The starting design is a nanobody modelled against a YbjN domain-containing protein from Alphaproteobacteria. The structures are computed, and every verdict on binding is a prediction drawn from the modelled interface, with nothing measured.

Target sequence: MAPSQNQHDILLGDPIELVTRFVTNQDWLLQRRAENAVLVEVPGKWCDYQLAVTWQHNEEAMQVTCRIDVRCENDRMGDIALLAALLNQQIFMGHLALDIGTGELELRHTLPLRGAGGATPEQIEDVVDIMLGECEHCFPAIYQVAQGALSANDAAAAVMFTTEGEA

Starting nanobody: EVQLVESGGGVVQPGGSLRLSCAASGFTFKNHAMSWVRQAPGKGPEWVSSISKDEDGTMYADSVKGRFTISRDNSKNTLYLQMNSLRPEDTALYYCAKDFISRGSYGRSSQGTLVTVSS

Predicted structure:
Amino acid sequence: MAPSQNQHDILLGDPIELVTRFVTNQDWLLQRRAENAVLVEVPGKWCDYQLAVTWQHNEEAMQVTCRIDVRCENDRMGDIALLAALLNQQIFMGHLALDIGTGELELRHTLPLRGAGGATPEQIEDVVDIMLGECEHCFPAIYQVAQGALSANDAAAAVMFTTEGEA
Amino acid sequence: EVQLVESGGGVVQPGGSLRLSCAASGFTFKNHAMSWVRQAPGKGPEWVSSISKDEDGTMYADSVKGRFTISRDNSKNTLYLQMNSLRPEDTALYYCAKDFISRGSYGRSSQGTLVTVSS
């Protein structure tokens, strides 16, 4: 029996450089690259998402946000806020945040890296892919509540039932 | 320039059917979700249905669920709305839109096609 090859080279890197490399390999539109920030337009099933990745120097953490291109008018703000609360009970990674001033929604997640010496490419890929998947999964509920076509409770229930039917 | 041309409207009796078409040009059709919107006389625009870029996702207003079917043919740059079991309250100018329309938008990018449901 040959001994297993257990030693792996763990390639730790600058999170912003790893994100830049990952999004370039996806052929996504890199809109802005700075020392501590990347802004990317990502094509989705329903809309294009604005993915922002920033390095928070004082916290030694990578913050990822994904803006969902739906604008909530004032008379729907309460139902969207309730919907976000309901969906946040089910979201695996991140949380929905509503900007009351703009009516915009985003999914947010922070990956702490203090003591790690960097991130792996796999961590970057997983955070980005999972968050985009959550945005895609939630988009129909968000849009229909913003349009006044569904209540928050009905829309959240519809998301729960469609989870088992998605490929 | 973006152009959307609707057709297939007409006068039909309650319970009848119509199939609307929307011919699209001036943009990469397959890269955009598409929507149907209608505007009844004297009323504001009402979102009817939307379809995802890859045809797999559809959404419908409650008032048309089970009666209307949105579809698209990306090889023909054409969006469709099959309307069955039509009711007088479906009488409206129907138009398609690239992507999504916020509730506060009243502008149209196209002429639309008129559907009249009457006895």

Residues are numbered sequentially along each chain, without an antibody numbering scheme. The binder's S52, K53 and D54 lie along the target loop containing G44, K45 and W46, and K53 also forms a salt bridge with target D48. Binder W47, M59 and F100 gather around Y143 on a target helix, the latter two also touching target W46. To one side, binder R103 pairs with target D75, and the backbone of binder G104 hydrogen-bonds to target E73.

What happens with the binder edits S52->I and K53->Y together? The serine rests against target K45 and W46, while the lysine hydrogen-bonds to the backbone of target G44 and K45 and pairs with D48. Predicted affinity falls sharply, and the mutant has no reliable pose. Crowding of the loop and loss of the salt bridge are both plausible causes. The start remains the working design, as it does until a mutant outranks it.

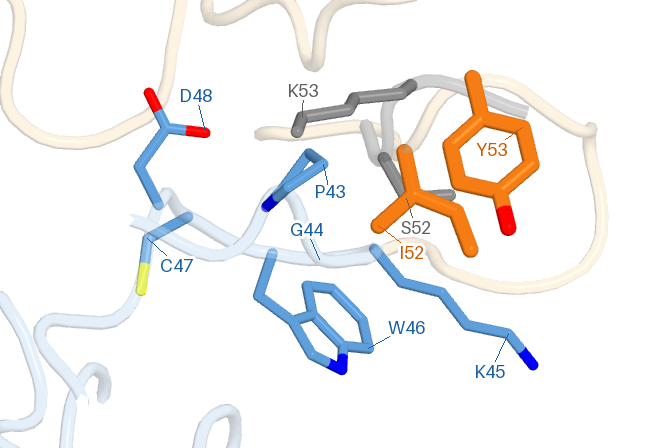
Binder edits S52->I and K53->Y beside target residues P43 to D48, with old side chains gray, new ones orange and target residues blue. Each close-up shows one of several predicted models, with close polar atoms joined by dashes; only those that persist from model to model count as bonds in the text.

How does a charge reversal, D56->R, play out? The binder's aspartate only grazes target K45. The modelled interaction gets much weaker, and the binder cannot be placed with confidence. Charges act beyond touching distance, so an attraction to K45 may have become a repulsion.

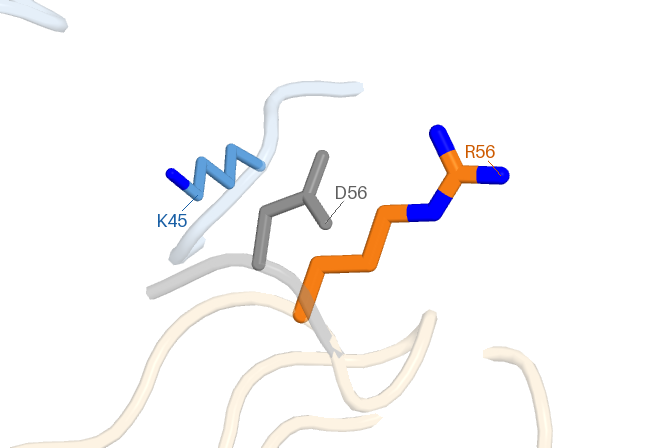
The binder edit D56->R near target K45.

What does K53->R do? The lysine engages target G44, K45 and D48. Predicted affinity is about the same, and the edit is not kept. Arginine preserves the loop hydrogen bonds and the salt bridge, though it now packs against target C47. Elsewhere, binder W47 reaches target Q144 and binder Y106 hydrogen-bonds to target Y143. Either long, positive side chain seems able to serve here.

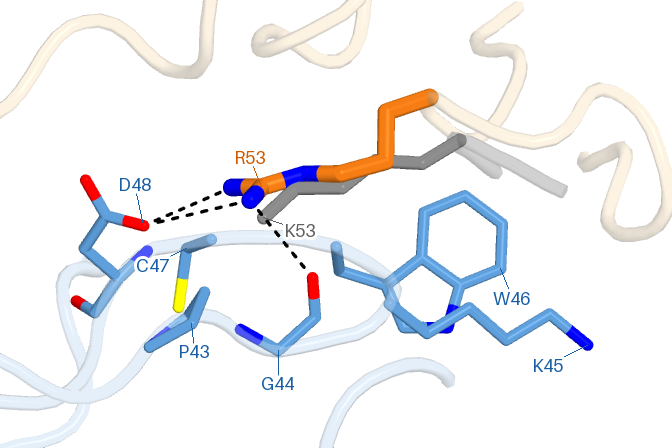
The binder edit K53->R with target residues P43 to D48.

What follows from pairing M59->Y with R103->K? The methionine lies across target W46, P140, Y143 and Q144. The arginine pairs with target D75, touches Q147 and sits near the similarly charged R76. This mutant comes out far behind in the prediction, with no dependable pose. A rigid ring may fit poorly where flexible methionine lies, but the lysine could also be responsible.

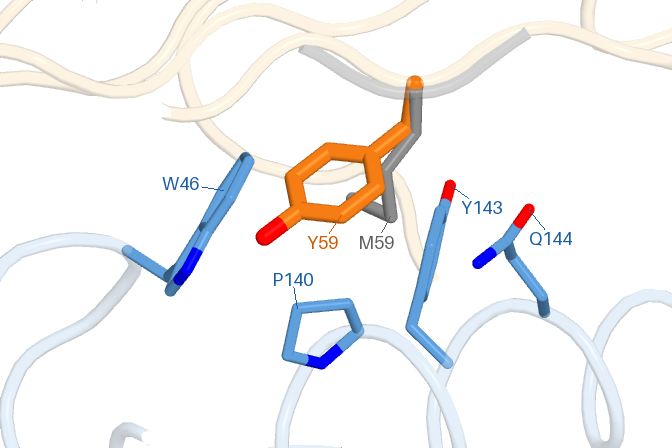
The binder edit M59->Y, laid onto the earlier design's pose, with target W46, P140, Y143 and Q144.

And K53->Q together with G104->K? The old lysine holds the target loop and D48, and the glycine's backbone bonds to target E73. The pair is expected to reduce affinity greatly, and the binder's placement becomes uncertain. Glutamine can donate hydrogen bonds but cannot make a salt bridge, and a long side chain at 104 may lack room. Either could account for the result.

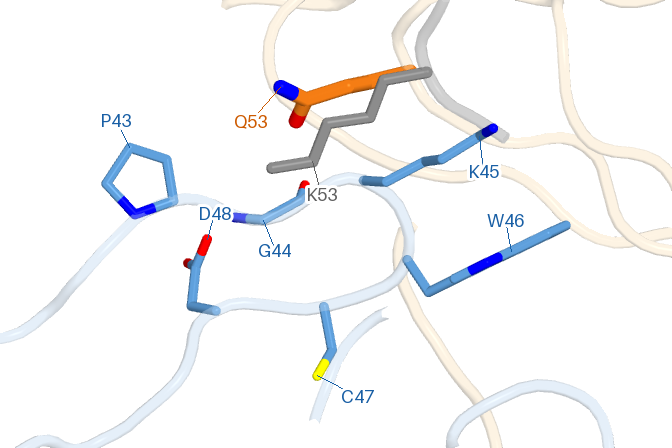
The binder edit K53->Q alongside target residues P43 to D48.

How does the interface respond to D54->F with F100->Y? The aspartate leans on target K45, and the original phenylalanine meets target W46, F139 and Y143. Predicted affinity is lower. Binder F54 still touches K45, while Y100 keeps those aromatic neighbours, adds target C47 and hydrogen-bonds to the backbone of W46. However, binder S52 loses target K45 and binder K53 loses target G44. The loosened hold on the loop may outweigh the new bond, though neither edit can be singled out.

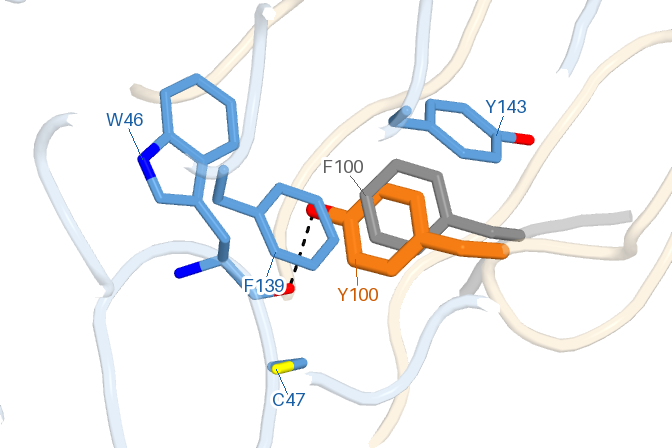
The binder edit F100->Y among target W46, C47, F139 and Y143.

What about K53->L alone? The lysine's positive tip pairs with target D48, and the residue also bonds to the backbone of G44 and K45. The modelled interaction becomes far weaker, leaving no trustworthy pose. Leucine offers hydrocarbon without charge or a side-chain hydrogen-bond donor. Given that arginine is tolerated, this suggests that the site needs reach and a positive end.

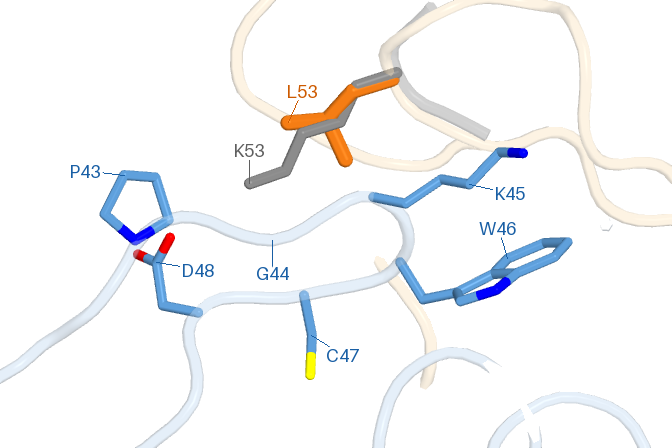
The binder edit K53->L next to target residues P43 to D48.

What if leucine goes in twice, as S52->L and M59->L? Both original residues touch target W46, with the serine also meeting K45 and the methionine spanning P140, Y143 and Q144. Predicted affinity is much lower, and no convincing pose emerges. Leucine may be too bulky at 52, or too short and branched at 59.

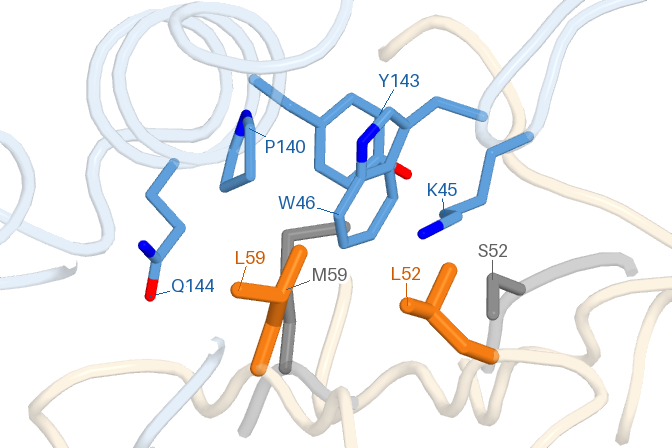
The binder edits M59->L and S52->L with target K45, W46, P140, Y143 and Q144.

Where does D56->W lead? The aspartate makes only a glancing contact with target K45. Predicted affinity falls, and the tryptophan finds no lasting partner on the target. Both replacements at 56 remove a negative charge, and the positive one costs more, which is consistent with an electrostatic role for the aspartate.

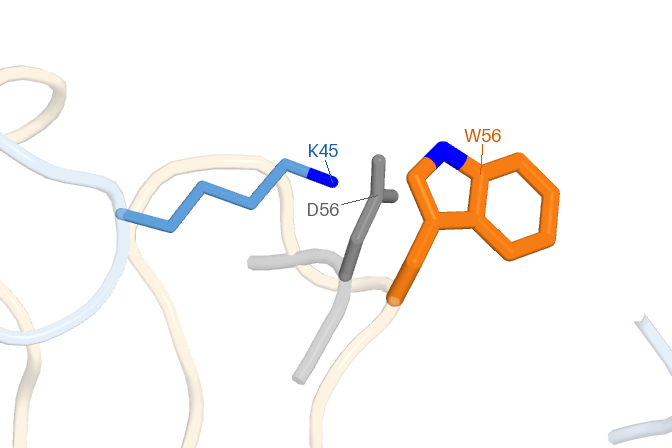
The binder edit D56->W with target K45.

How do S35->P and S105->D fare? Neither serine has a steady contact with the target. The mutant comes out ahead in the prediction and becomes the working design. The proline just brushes target Y143, and the aspartate has no regular partner, but binder A33 now meets target W46 and binder W47 meets target Q144. The benefit may be indirect, through a small shift in how the binder sits, and it cannot be assigned to either edit alone.

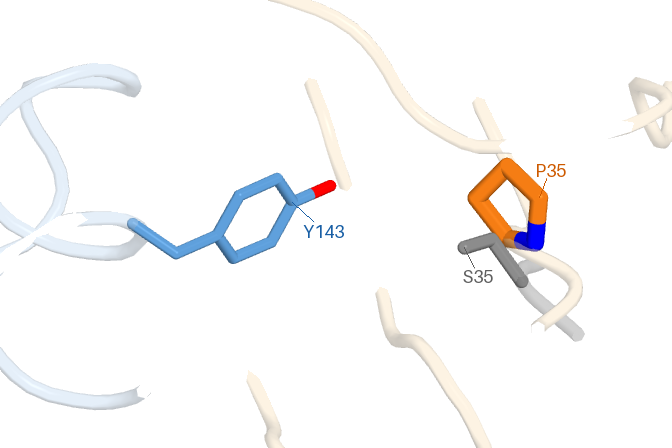
The binder edit S35->P near target Y143.

What comes of R103->P? In the working design, the arginine forms a salt bridge with target D75 and lies against Q147 and the positively charged R76. Predicted affinity holds roughly level, so the arginine stays. Proline gives up those contacts and rests on target E73. Losing an attraction to D75 may be offset by relief from the repulsion of R76 and by the new packing.

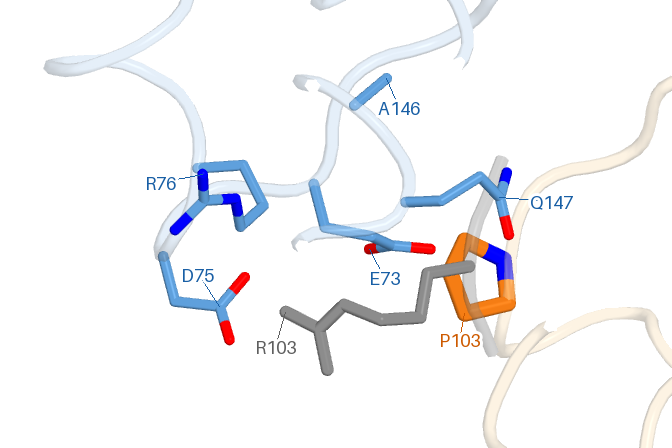
The binder edit R103->P with target E73, D75, R76, A146 and Q147.

What is the effect of S52->G? The serine sits against target K45 and W46. Predicted affinity drops steeply, the pose is no longer reliable, and the edit is left behind. Glycine cannot crowd anything, so smallness alone is apparently not enough here. Removing the side chain may leave a gap, or loosen the backbone that positions the neighbouring binder K53.

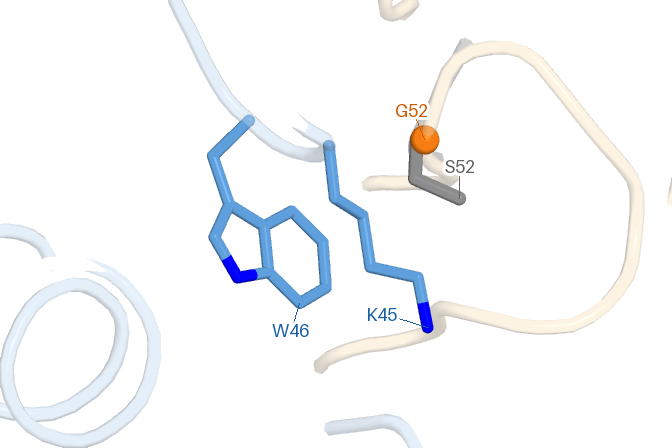
The binder edit S52->G beside target K45 and W46.

How does D105->E compare with the working design? The aspartate has no persistent contact with the target. This edit is expected to enhance affinity, and it is carried forward. Glutamate keeps the charge and adds one carbon, yet it too lacks a steady partner. Binder F100 gains a contact with target A146, which hints at an adjustment of the binder loop, but the contacts do not really explain the gain.

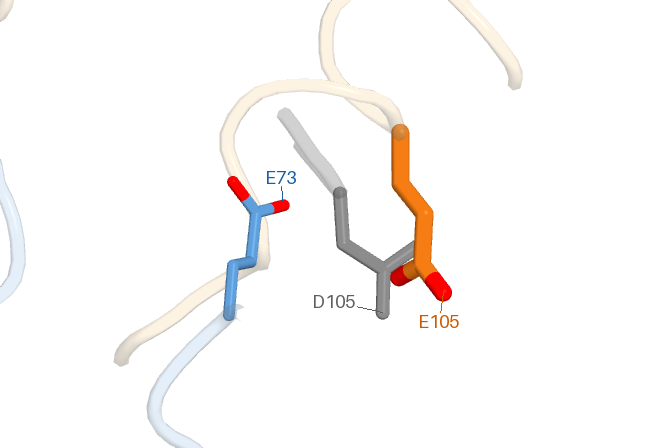
The binder edit D105->E shown with target E73.

What do A33->W and S52->Y do together? Both old residues touch target W46, and the serine also touches K45. The mutant lands far behind in the prediction, without a credible pose, and neither edit is kept. Two large rings probably overfill a space that small side chains occupied, though either one might be enough to disrupt it.

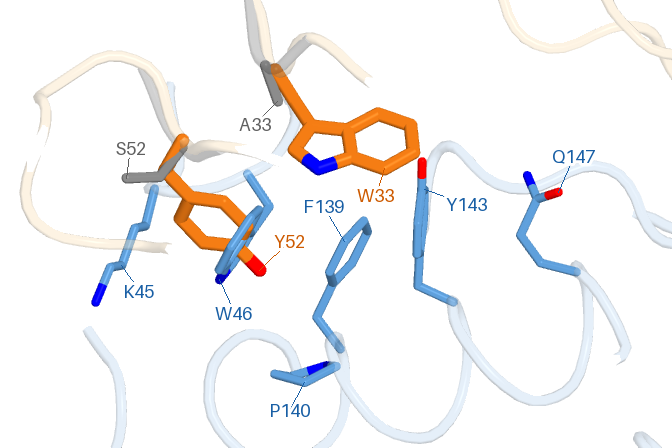
The binder edits S52->Y and A33->W, laid onto the earlier design's pose, with target K45, W46, F139, P140, Y143 and Q147.

What about F100->L with G104->S? The phenylalanine by now lies against target V70, R71, Y143, A146 and Q147, away from its earlier partners W46 and F139. The glycine bonds to target E73 through its backbone. Predicted affinity rises, and both edits enter the working design. Leucine settles among target W46, F139 and Y143, while serine keeps the backbone bond to E73 and adds one from its side chain. Binder W47 gains a hydrogen bond to target Y143, although binder S50 stops packing against that residue. Leucine may suit the aromatic cluster better, and the small hydroxyl is a natural partner for a carboxylate, but their shares cannot be separated.

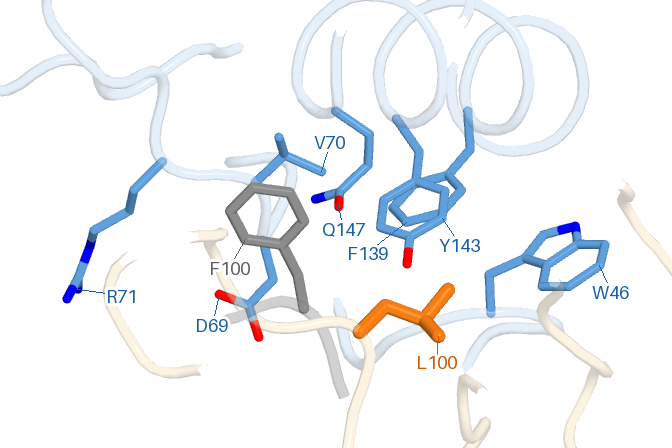
The binder edit F100->L with target W46, D69, V70, R71, F139, Y143 and Q147.

How does K53->F with M59->W turn out? The lysine holds target G44, K45 and D48, and the methionine covers target W46, P140, Y143 and Q144. The modelled interaction gets much weaker, with no well-defined placement, and the working design stands. Losing the charge at 53 could be sufficient, as the leucine mutant there suggests, and the bulk of tryptophan may add to the cost.

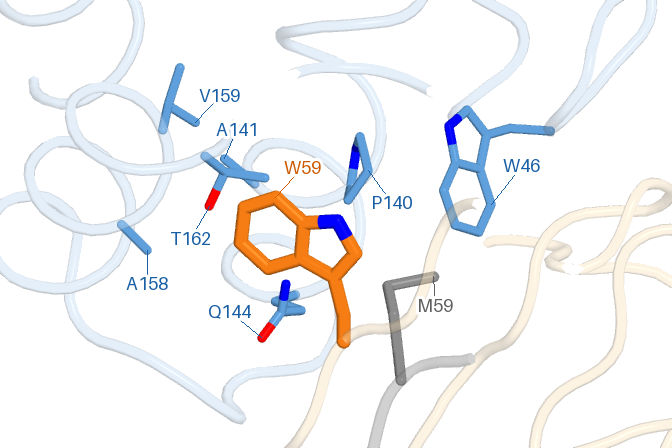
The binder edit M59->W with target W46, P140, A141, Q144, A158, V159 and T162.

The best design overall therefore carries S35->P, F100->L, G104->S and S105->E, the last reached by way of aspartate. Its predicted affinity is far higher than that of the start, and its interface is modelled with confidence.

Final nanobody: EVQLVESGGGVVQPGGSLRLSCAASGFTFKNHAMPWVRQAPGKGPEWVSSISKDEDGTMYADSVKGRFTISRDNSKNTLYLQMNSLRPEDTALYYCAKDLISRSEYGRSSQGTLVTVSS

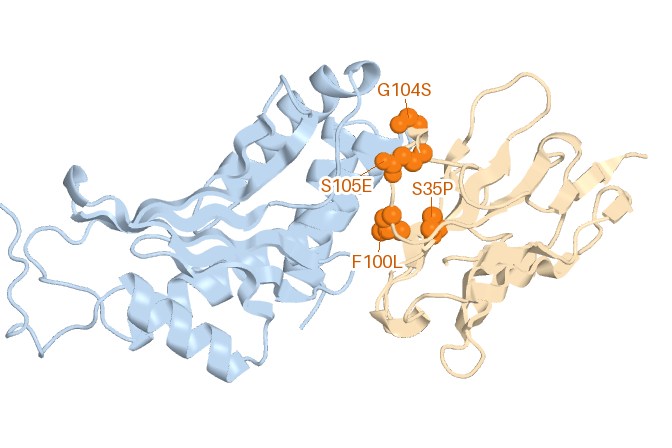
The whole final complex, with the target pale blue, the binder pale orange and the side chains that differ from the start as orange spheres.

What, then, does this target want from a binder? Along its G44 to W46 loop, the predictions favor a long, positive side chain at binder position 53, lysine or arginine, that can reach target D48 and bond to the loop backbone. They favor serine at 52, where glycine fares poorly, as does every mutant containing a larger residue, though always alongside a second edit. Aspartate at 56, near target K45, is preferred over arginine or tryptophan.

Around target W46, F139 and Y143, the favored binder surface is largely nonpolar: A33, W47, M59 and L100. Beside target E73, it offers hydrogen bonds from S104, whose benefit is seen only together with L100. Binder R103 pairs with target E73 and D75 in the final model, yet proline does about as well in an earlier design, so a salt bridge is not automatically an advantage. Away from steady contact, glutamate is favored over aspartate at binder 105, with proline present at 35. Above all, the predictions argue against removing the positive charge at 53 or disturbing S52 and, less certainly because those edits come in pairs, against replacing M59 or putting large side chains at 33 and 104.